Researcher: The target is a DUF3489 domain-containing protein from Pseudomonadota.

Target sequence: MAKAKTRKPIAKKPVAKPKATASRADSKQAQLIKMLERPDGATIEEIVKKLVWQSHTVRGAIAGALKKRLKLKVVSAKIEGRGRVYRIAA

Starting minibinder sequence: PSPYERLKRLFIRLERKIKDEDVADEAIDRIFEKSDLTDEEAGNYEGYSEEEANQLINLVEEEIAKAEAQ

Folding the sequences together gives this model.
Amino acid sequence: MAKAKTRKPIAKKPVAKPKATASRADSKQAQLIKMLERPDGATIEEIVKKLVWQSHTVRGAIAGALKKRLKLKVVSAKIEGRGRVYRIAA
Amino acid sequence: PSPYERLKRLFIRLERKIKDEDVADEAIDRIFEKSDLTDEEAGNYEGYSEEEANQLINLVEEEIAKAEAQ
């Protein structure tokens, strides 16, 4: 019926693009930032699923790219029933 | 196994030894702050040279040793 052949809309690049990395708008880093800019933030598990990364990869991106390189204020808080939720503070 | 695969296994081991996410985040923060790795896809090990991957391996092993010493 409606969901037969569209199981994966081609929103994602089929191949990692280690070469032409001049554009950051499409990067997984940009997607990570958008997820964390949301007022409800994101858990590591949600980011893992969205970006198709492992948990340690997500933590490394937050620590290395967002906090260290971009100097973003990434904070977290434990939310009962959901776990630790990360978000970018103003 | 390749340096990249070893690095992945070491990060997984680190997360298993440090169950508190705050403590794990601080350990990972230290690892990346000590490195000069700033690839836009940080955490994607294929973007690192073998030398950069080996540097991270050493740093992750240090953090695992700290966790074991507790």

Modeller: Every structure and outcome here is a computed prediction, with no measurements behind it.

Researcher: The E21R mutant and the starting design bind about equally. True or false?

Modeller: True, as predicted, so the start stays. Glu21, in the binder's second helix, rests against target Arg84. Arginine finds no steady partner, the pose shifts, and binder Phe32 leaves target Gly64, all at little apparent cost.

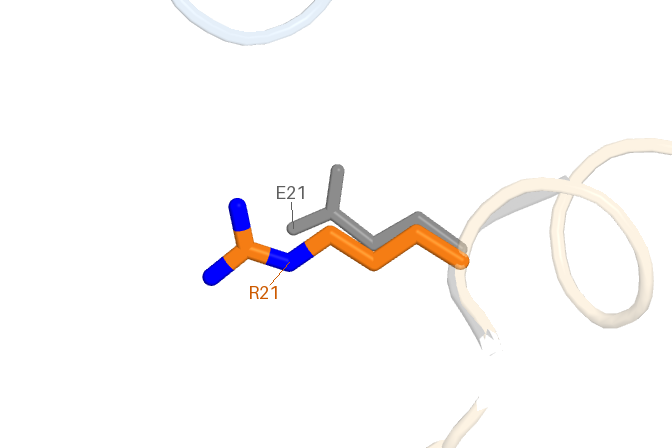
E21R, with the old side chain gray and the new one orange; target residues, blue in close-ups, are too distant to appear. These views use one predicted model apiece and draw its polar contacts as dashes; the text goes by what most predictions agree on, which may be fewer bonds.

Researcher: Is K8L a gain or a loss for binding?

Modeller: A predicted loss. Lys8, in the binder's first helix, lies against target His56. With leucine the binder cannot be placed reliably, so the contacts offer no explanation.

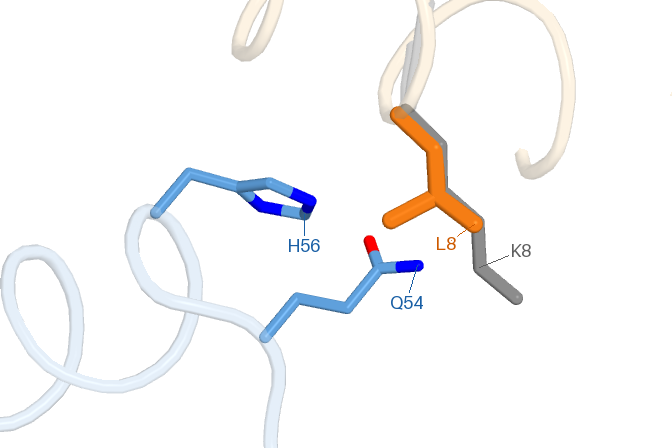
K8L overlaid on the earlier pose, beside target Gln54 and His56.

Researcher: Give me a call on F11I/D25P: keep, cut or indifferent?

Modeller: Cut; modelled binding worsens. Binder Phe11 touches target His56, while binder Asp25 forms a salt bridge with target Arg59 and a hydrogen bond to Tyr86. The mutant's pose is uncertain. Proline removes the charge and may disrupt the second helix, but either edit could be responsible.

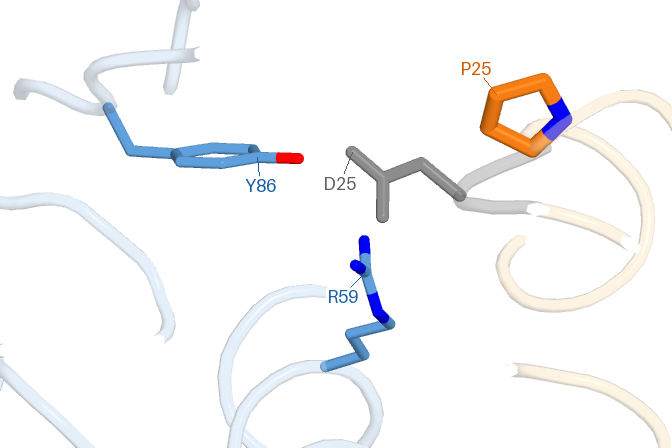
D25P overlaid on the earlier pose, with target Arg59 and Tyr86.

Researcher: Is binding diminished in the F11Y/E40Q mutant?

Modeller: No, it is predicted to be about level, and neither edit is kept. Tyrosine preserves the aromatic ring that meets target His56, and the binder's loop residue Glu40 only grazes target Gln29 and Arg69. That might explain the tolerance, though the new pose is unreliable.

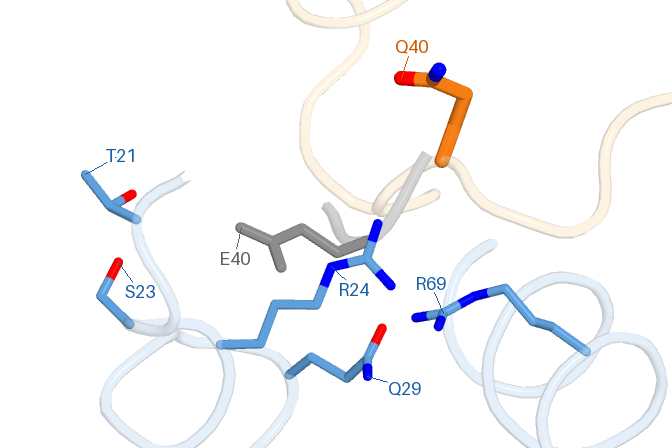
E40Q with target residues including Gln29 and Arg69.

Researcher: Label F11R as gain, loss or neutral.

Modeller: A computed loss, with no dependable pose. The binder's ring against target His56 gives way to a positive charge. Since the tyrosine mutant holds level, I infer that an aromatic side chain suits this spot in the starting design.

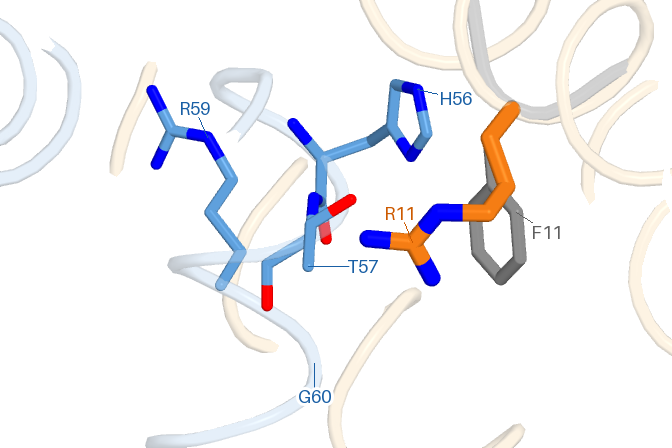
F11R overlaid on the earlier pose, with target His56, Thr57, Arg59 and Gly60.

Researcher: K8A/E40I binds about as well as the best design so far. True or false?

Modeller: True in the prediction, so it is set aside. Binder Ala8 only brushes target His56, while binder Ile40 gains a hydrogen bond to target Arg69 involving the backbone. The changes may offset each other, or both may matter little.

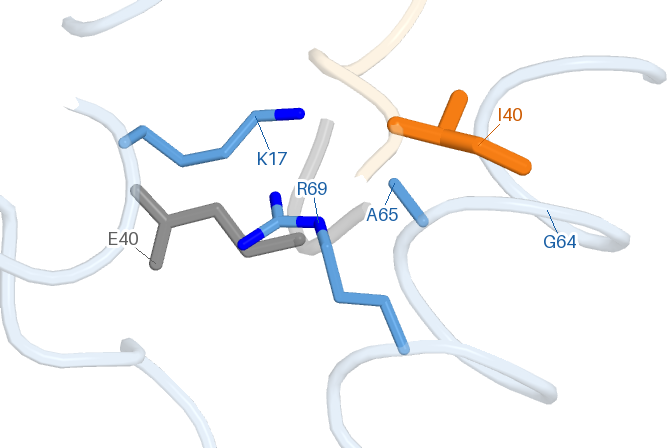
E40I with target Lys17, Gly64, Ala65 and Arg69.

Researcher: Do you see D36E/E41Q as a gain or a loss?

Modeller: Seemingly neither; the prediction is a wash. In the binder's loop, Asp36 just reaches target Lys68 and Glu41 has no steady partner. The mutant's contacts are too uncertain to read, and the start remains in place.

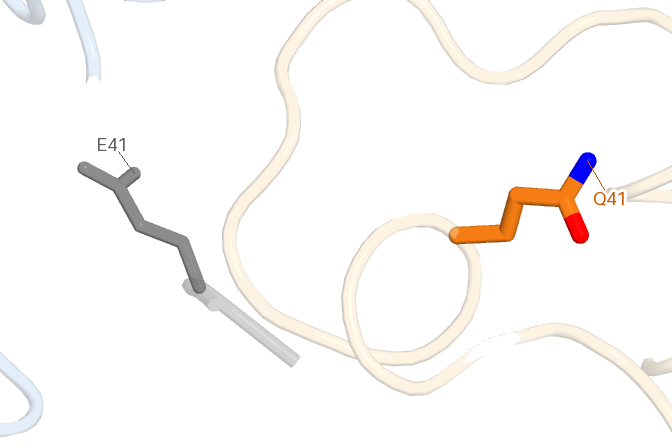
E41Q overlaid on the earlier pose, with no target residue near enough to draw.

Researcher: Keep, cut or indifferent on E21K?

Modeller: Indifferent; predicted binding is flat, though the pose is doubtful. Both charge reversals at binder position 21 are tolerated, which suggests that its contact with target Arg84 contributes little here.

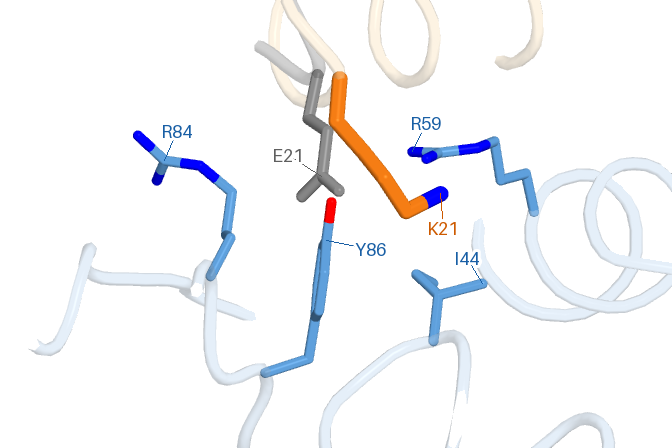
E21K overlaid on the earlier pose, with target Ile44, Arg59, Arg84 and Tyr86.

Researcher: Does D25W/G43N diminish binding?

Modeller: Yes, in the prediction, and no clear pose emerges. Tryptophan cannot replace the salt bridge from binder Asp25 to target Arg59, while binder Gly43 only skims target Thr57. Both mutants lacking Asp25 fare worse, hinting that the acid matters, but each carries a second edit.

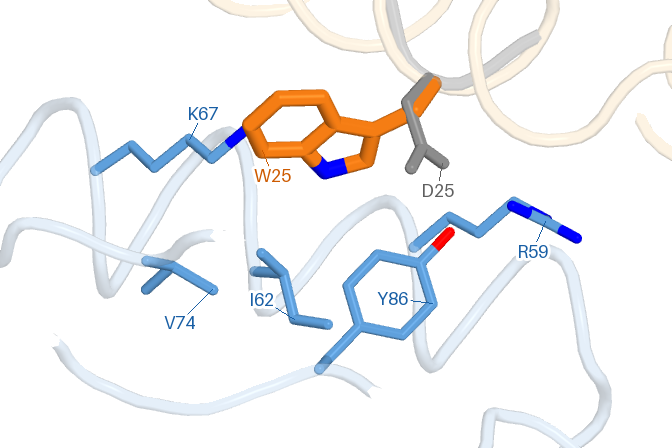
D25W overlaid on the earlier pose, with target residues including Arg59, Lys67 and Tyr86.

Researcher: Gain, loss or neutral for K8T/E15N?

Modeller: A modelled loss. Binder Lys8 and Glu15 both touch target His56, and Glu15 also hydrogen-bonds to target Ser55 and pairs with Arg59. Asparagine is shorter and uncharged, so it may forfeit those links. With two edits and an unsettled pose, that remains an inference.

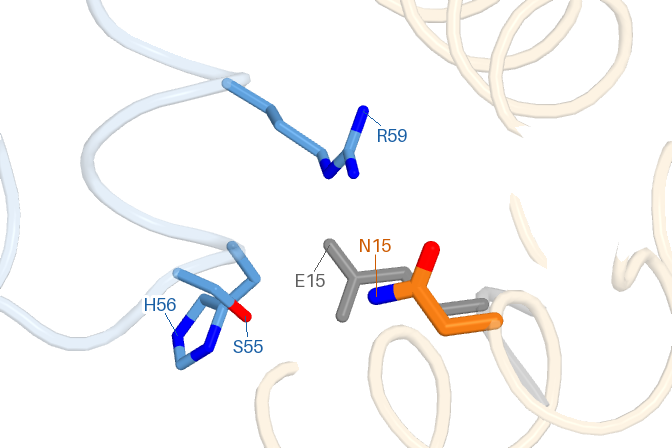
E15N with target Ser55, His56 and Arg59.

Researcher: D22L/E41G and the best design so far bind about equally. True or false?

Modeller: False; the mutant is predicted to bind far better, and both edits carry forward. Binder Leu22 gives up the aspartate's salt bridge with target Arg84 and hardly touches it. Binder position 41 has no steady contact before or after, but neighbouring Glu40 gains a salt bridge with target Arg69. Glycine may let the loop bend toward the target, although neither edit is tested alone.

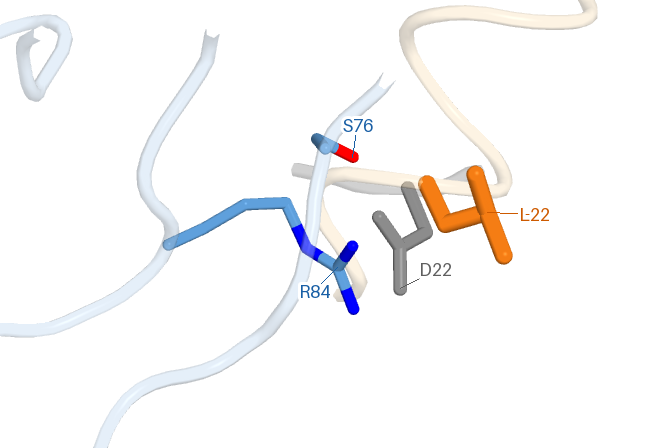
D22L with target Ser76 and Arg84.

Researcher: Is adding D39F a gain or a loss?

Modeller: A large predicted gain, making this the best design so far. Asp39 in the binder's loop has no steady contact. Phenylalanine lies across target Gly60, Ala61, Gly64 and Ala65, with a backbone-to-backbone hydrogen bond to Gly64. Such small residues leave an open helix face that plausibly suits a flat ring.

The pose also shifts. Binder Ile28 reaches target Ala63, and binder Glu33 and Asp36 form salt bridges with target Lys68. Binder Phe11 and Glu15 lose their packing against target His56, as does binder Phe32 against target Gly60.

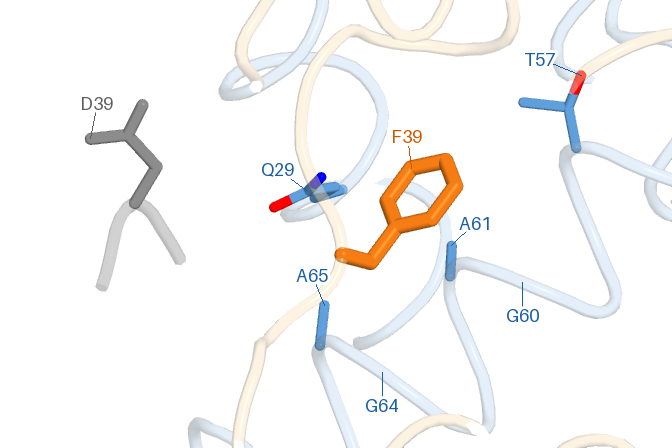
D39F with target residues including Gly60, Ala61, Gly64 and Ala65.

Researcher: What is your call on E33D/F39N?

Modeller: Cut; computed binding is far worse. Binder Asn39 loses the ring's packing and instead makes a backbone hydrogen bond with target Arg69. Binder Asp33 trades the salt bridge to target Lys68 for a backbone hydrogen bond. The pose moves, and binder Glu15, Asp36 and Thr38 lose contacts too. Removing the ring probably hurts, though the shorter acid may contribute.

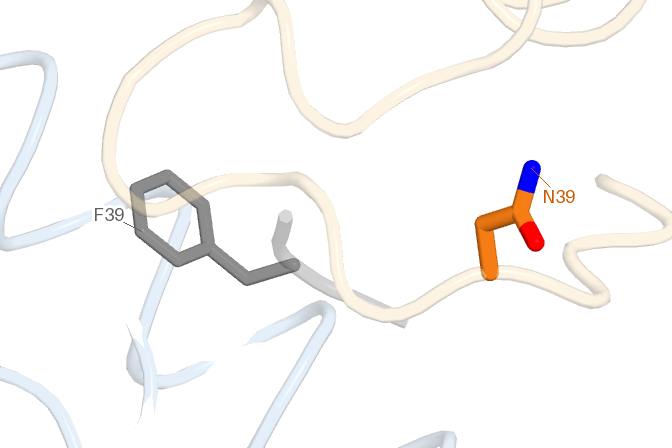
F39N, with no target residue close enough to show.

Researcher: Is binding diminished by E40D?

Modeller: No, it is expected to stay about the same, so Glu40 remains. By now that binder residue has no steady contact. Aspartate grazes target Arg69, and binder Phe39 adds a backbone hydrogen bond to the same arginine, without evident benefit.

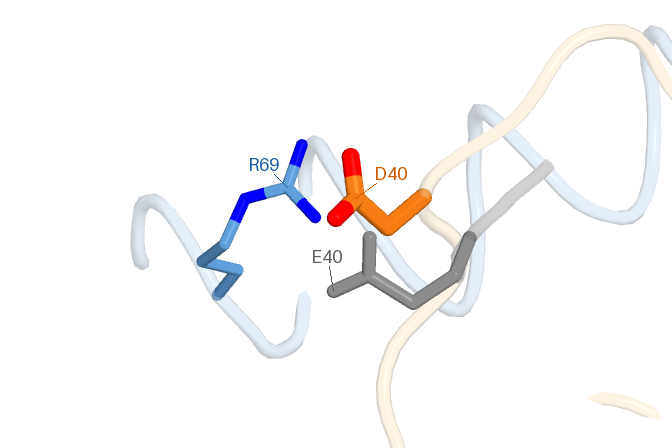
E40D beside target Arg69.

Researcher: How would you label K17V/A24L?

Modeller: A predicted gain, and both edits join the best design so far. In the binder's second helix, Leu24 reaches target Arg59 where alanine has no steady contact, perhaps covering the arginine's nonpolar stem. Binder Glu15 regains its packing against target His56 and hydrogen-bonds to its backbone, and binder Phe32 returns to target Gly60. Binder position 17 has no steady contact either way, so leucine is the likelier cause, but valine could help indirectly.

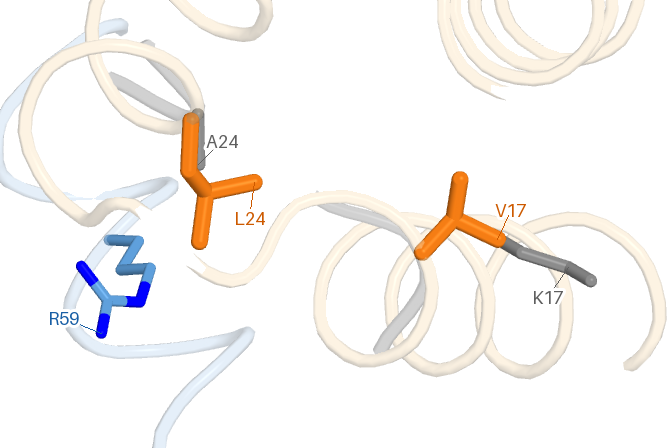
A24L and K17V, with target Arg59.

Researcher: E46D roughly matches the best design so far. True or false?

Modeller: True, as modelled, and it is not kept. Neither acid at this binder loop position engages the target steadily. Binder Phe32 slips off target Gly60, apparently at little cost.

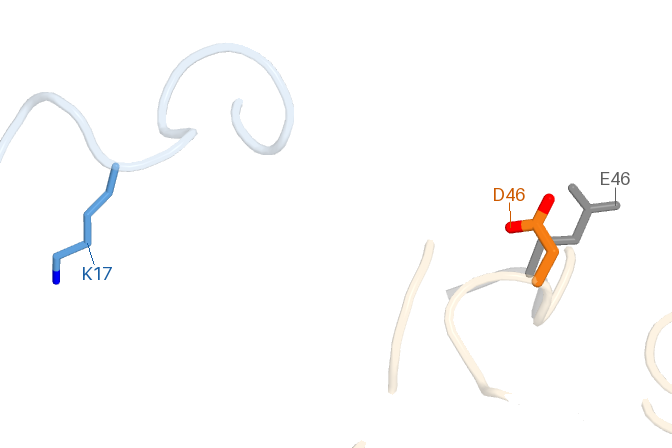
E46D with target Lys17.

Researcher: Is E15M/A42G a gain or a loss, in your view?

Modeller: A predicted loss. Binder Met15 still lies against target Ser55, His56 and Arg59, but lacks glutamate's hydrogen bonds and salt bridge. At binder position 42, glycine drops a faint contact with target Trp53 and retains one with Thr57. Packing alone seems insufficient at position 15, though a looser loop could also matter.

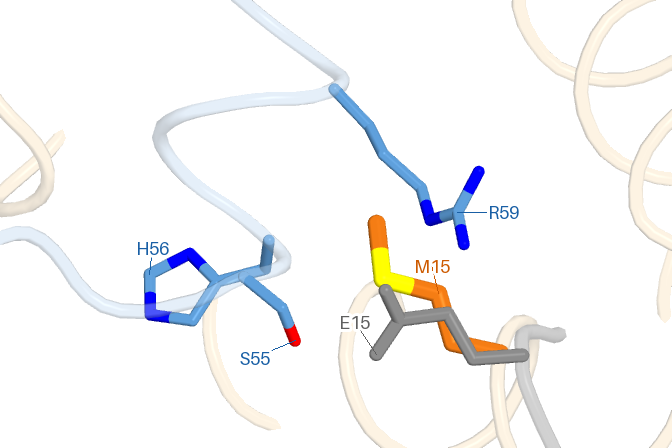
E15M with target Ser55, His56 and Arg59.

Researcher: Keep, cut or indifferent on I12R/G43E?

Modeller: Cut; modelled binding worsens. Binder Arg12 keeps isoleucine's contact with target His56 and adds a hydrogen bond to Gln54. Binder Glu43, where glycine makes only glancing contacts, settles against target Trp53 and Thr57 and bonds to the Gln54 backbone. Binder Phe11 regains target His56, while binder Glu15 loses its packing against target Arg59. These mostly added contacts do not readily explain the decline.

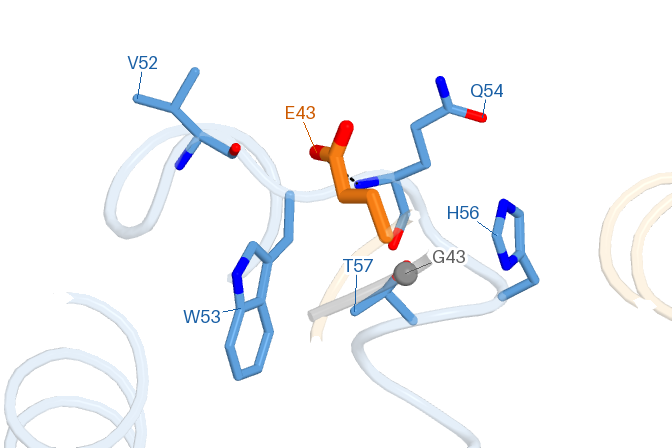
G43E with target residues including Trp53, Gln54 and Thr57.

Researcher: Which design is best overall?

Modeller: The one carrying K17V/D22L/A24L/D39F/E41G, predicted to bind far better than the start, with a confidently modelled interface.

Final sequence: PSPYERLKRLFIRLERVIKDELVLDEAIDRIFEKSDLTFEGAGNYEGYSEEEANQLINLVEEEIAKAEAQ

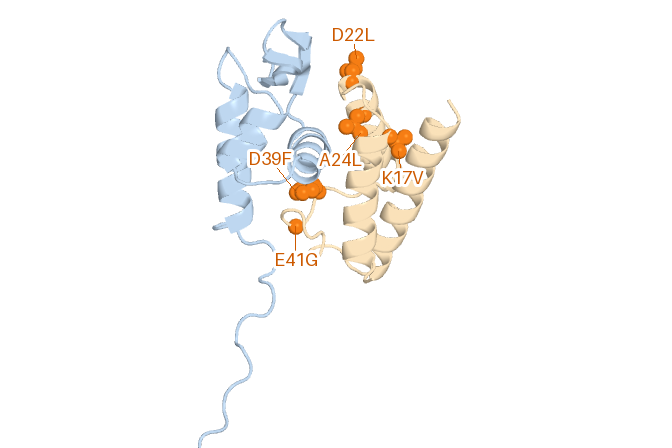
The final complex, with the target pale blue, the binder pale orange and side chains differing from the start as orange spheres.

Researcher: What does this target want from a binder?

Modeller: The predictions favor nonpolar side chains against its glycine- and alanine-rich helix face. The clearest case is an aromatic ring at binder position 39, supported by Phe32 and Ile28, with Leu24 against target Arg59.

Around that patch, they favor acids facing the target's positive charges. Binder Glu15 and Asp25 pair with target Arg59 while hydrogen-bonding to target Ser55 and Tyr86 respectively. Binder Glu21 ends up pairing with Arg59 too, though it is replaceable in the starting design. Binder Asp29 meets target Lys67, and binder Glu33 and Asp36 meet target Lys68. Binder Lys8, Ile12 and Tyr45 surround target His56, and binder Thr38 rests on target Arg69. The binder's Leu22 and Gly41 are favored as a pair despite little direct contact.

The predictions argue against leucine at binder position 8 and arginine at 11. On the evidence of paired edits, they also disfavor removing the acids at 15 or 25, replacing the ring at 39 with a small polar group, and combining Arg12 with Glu43, even though that pair adds contacts.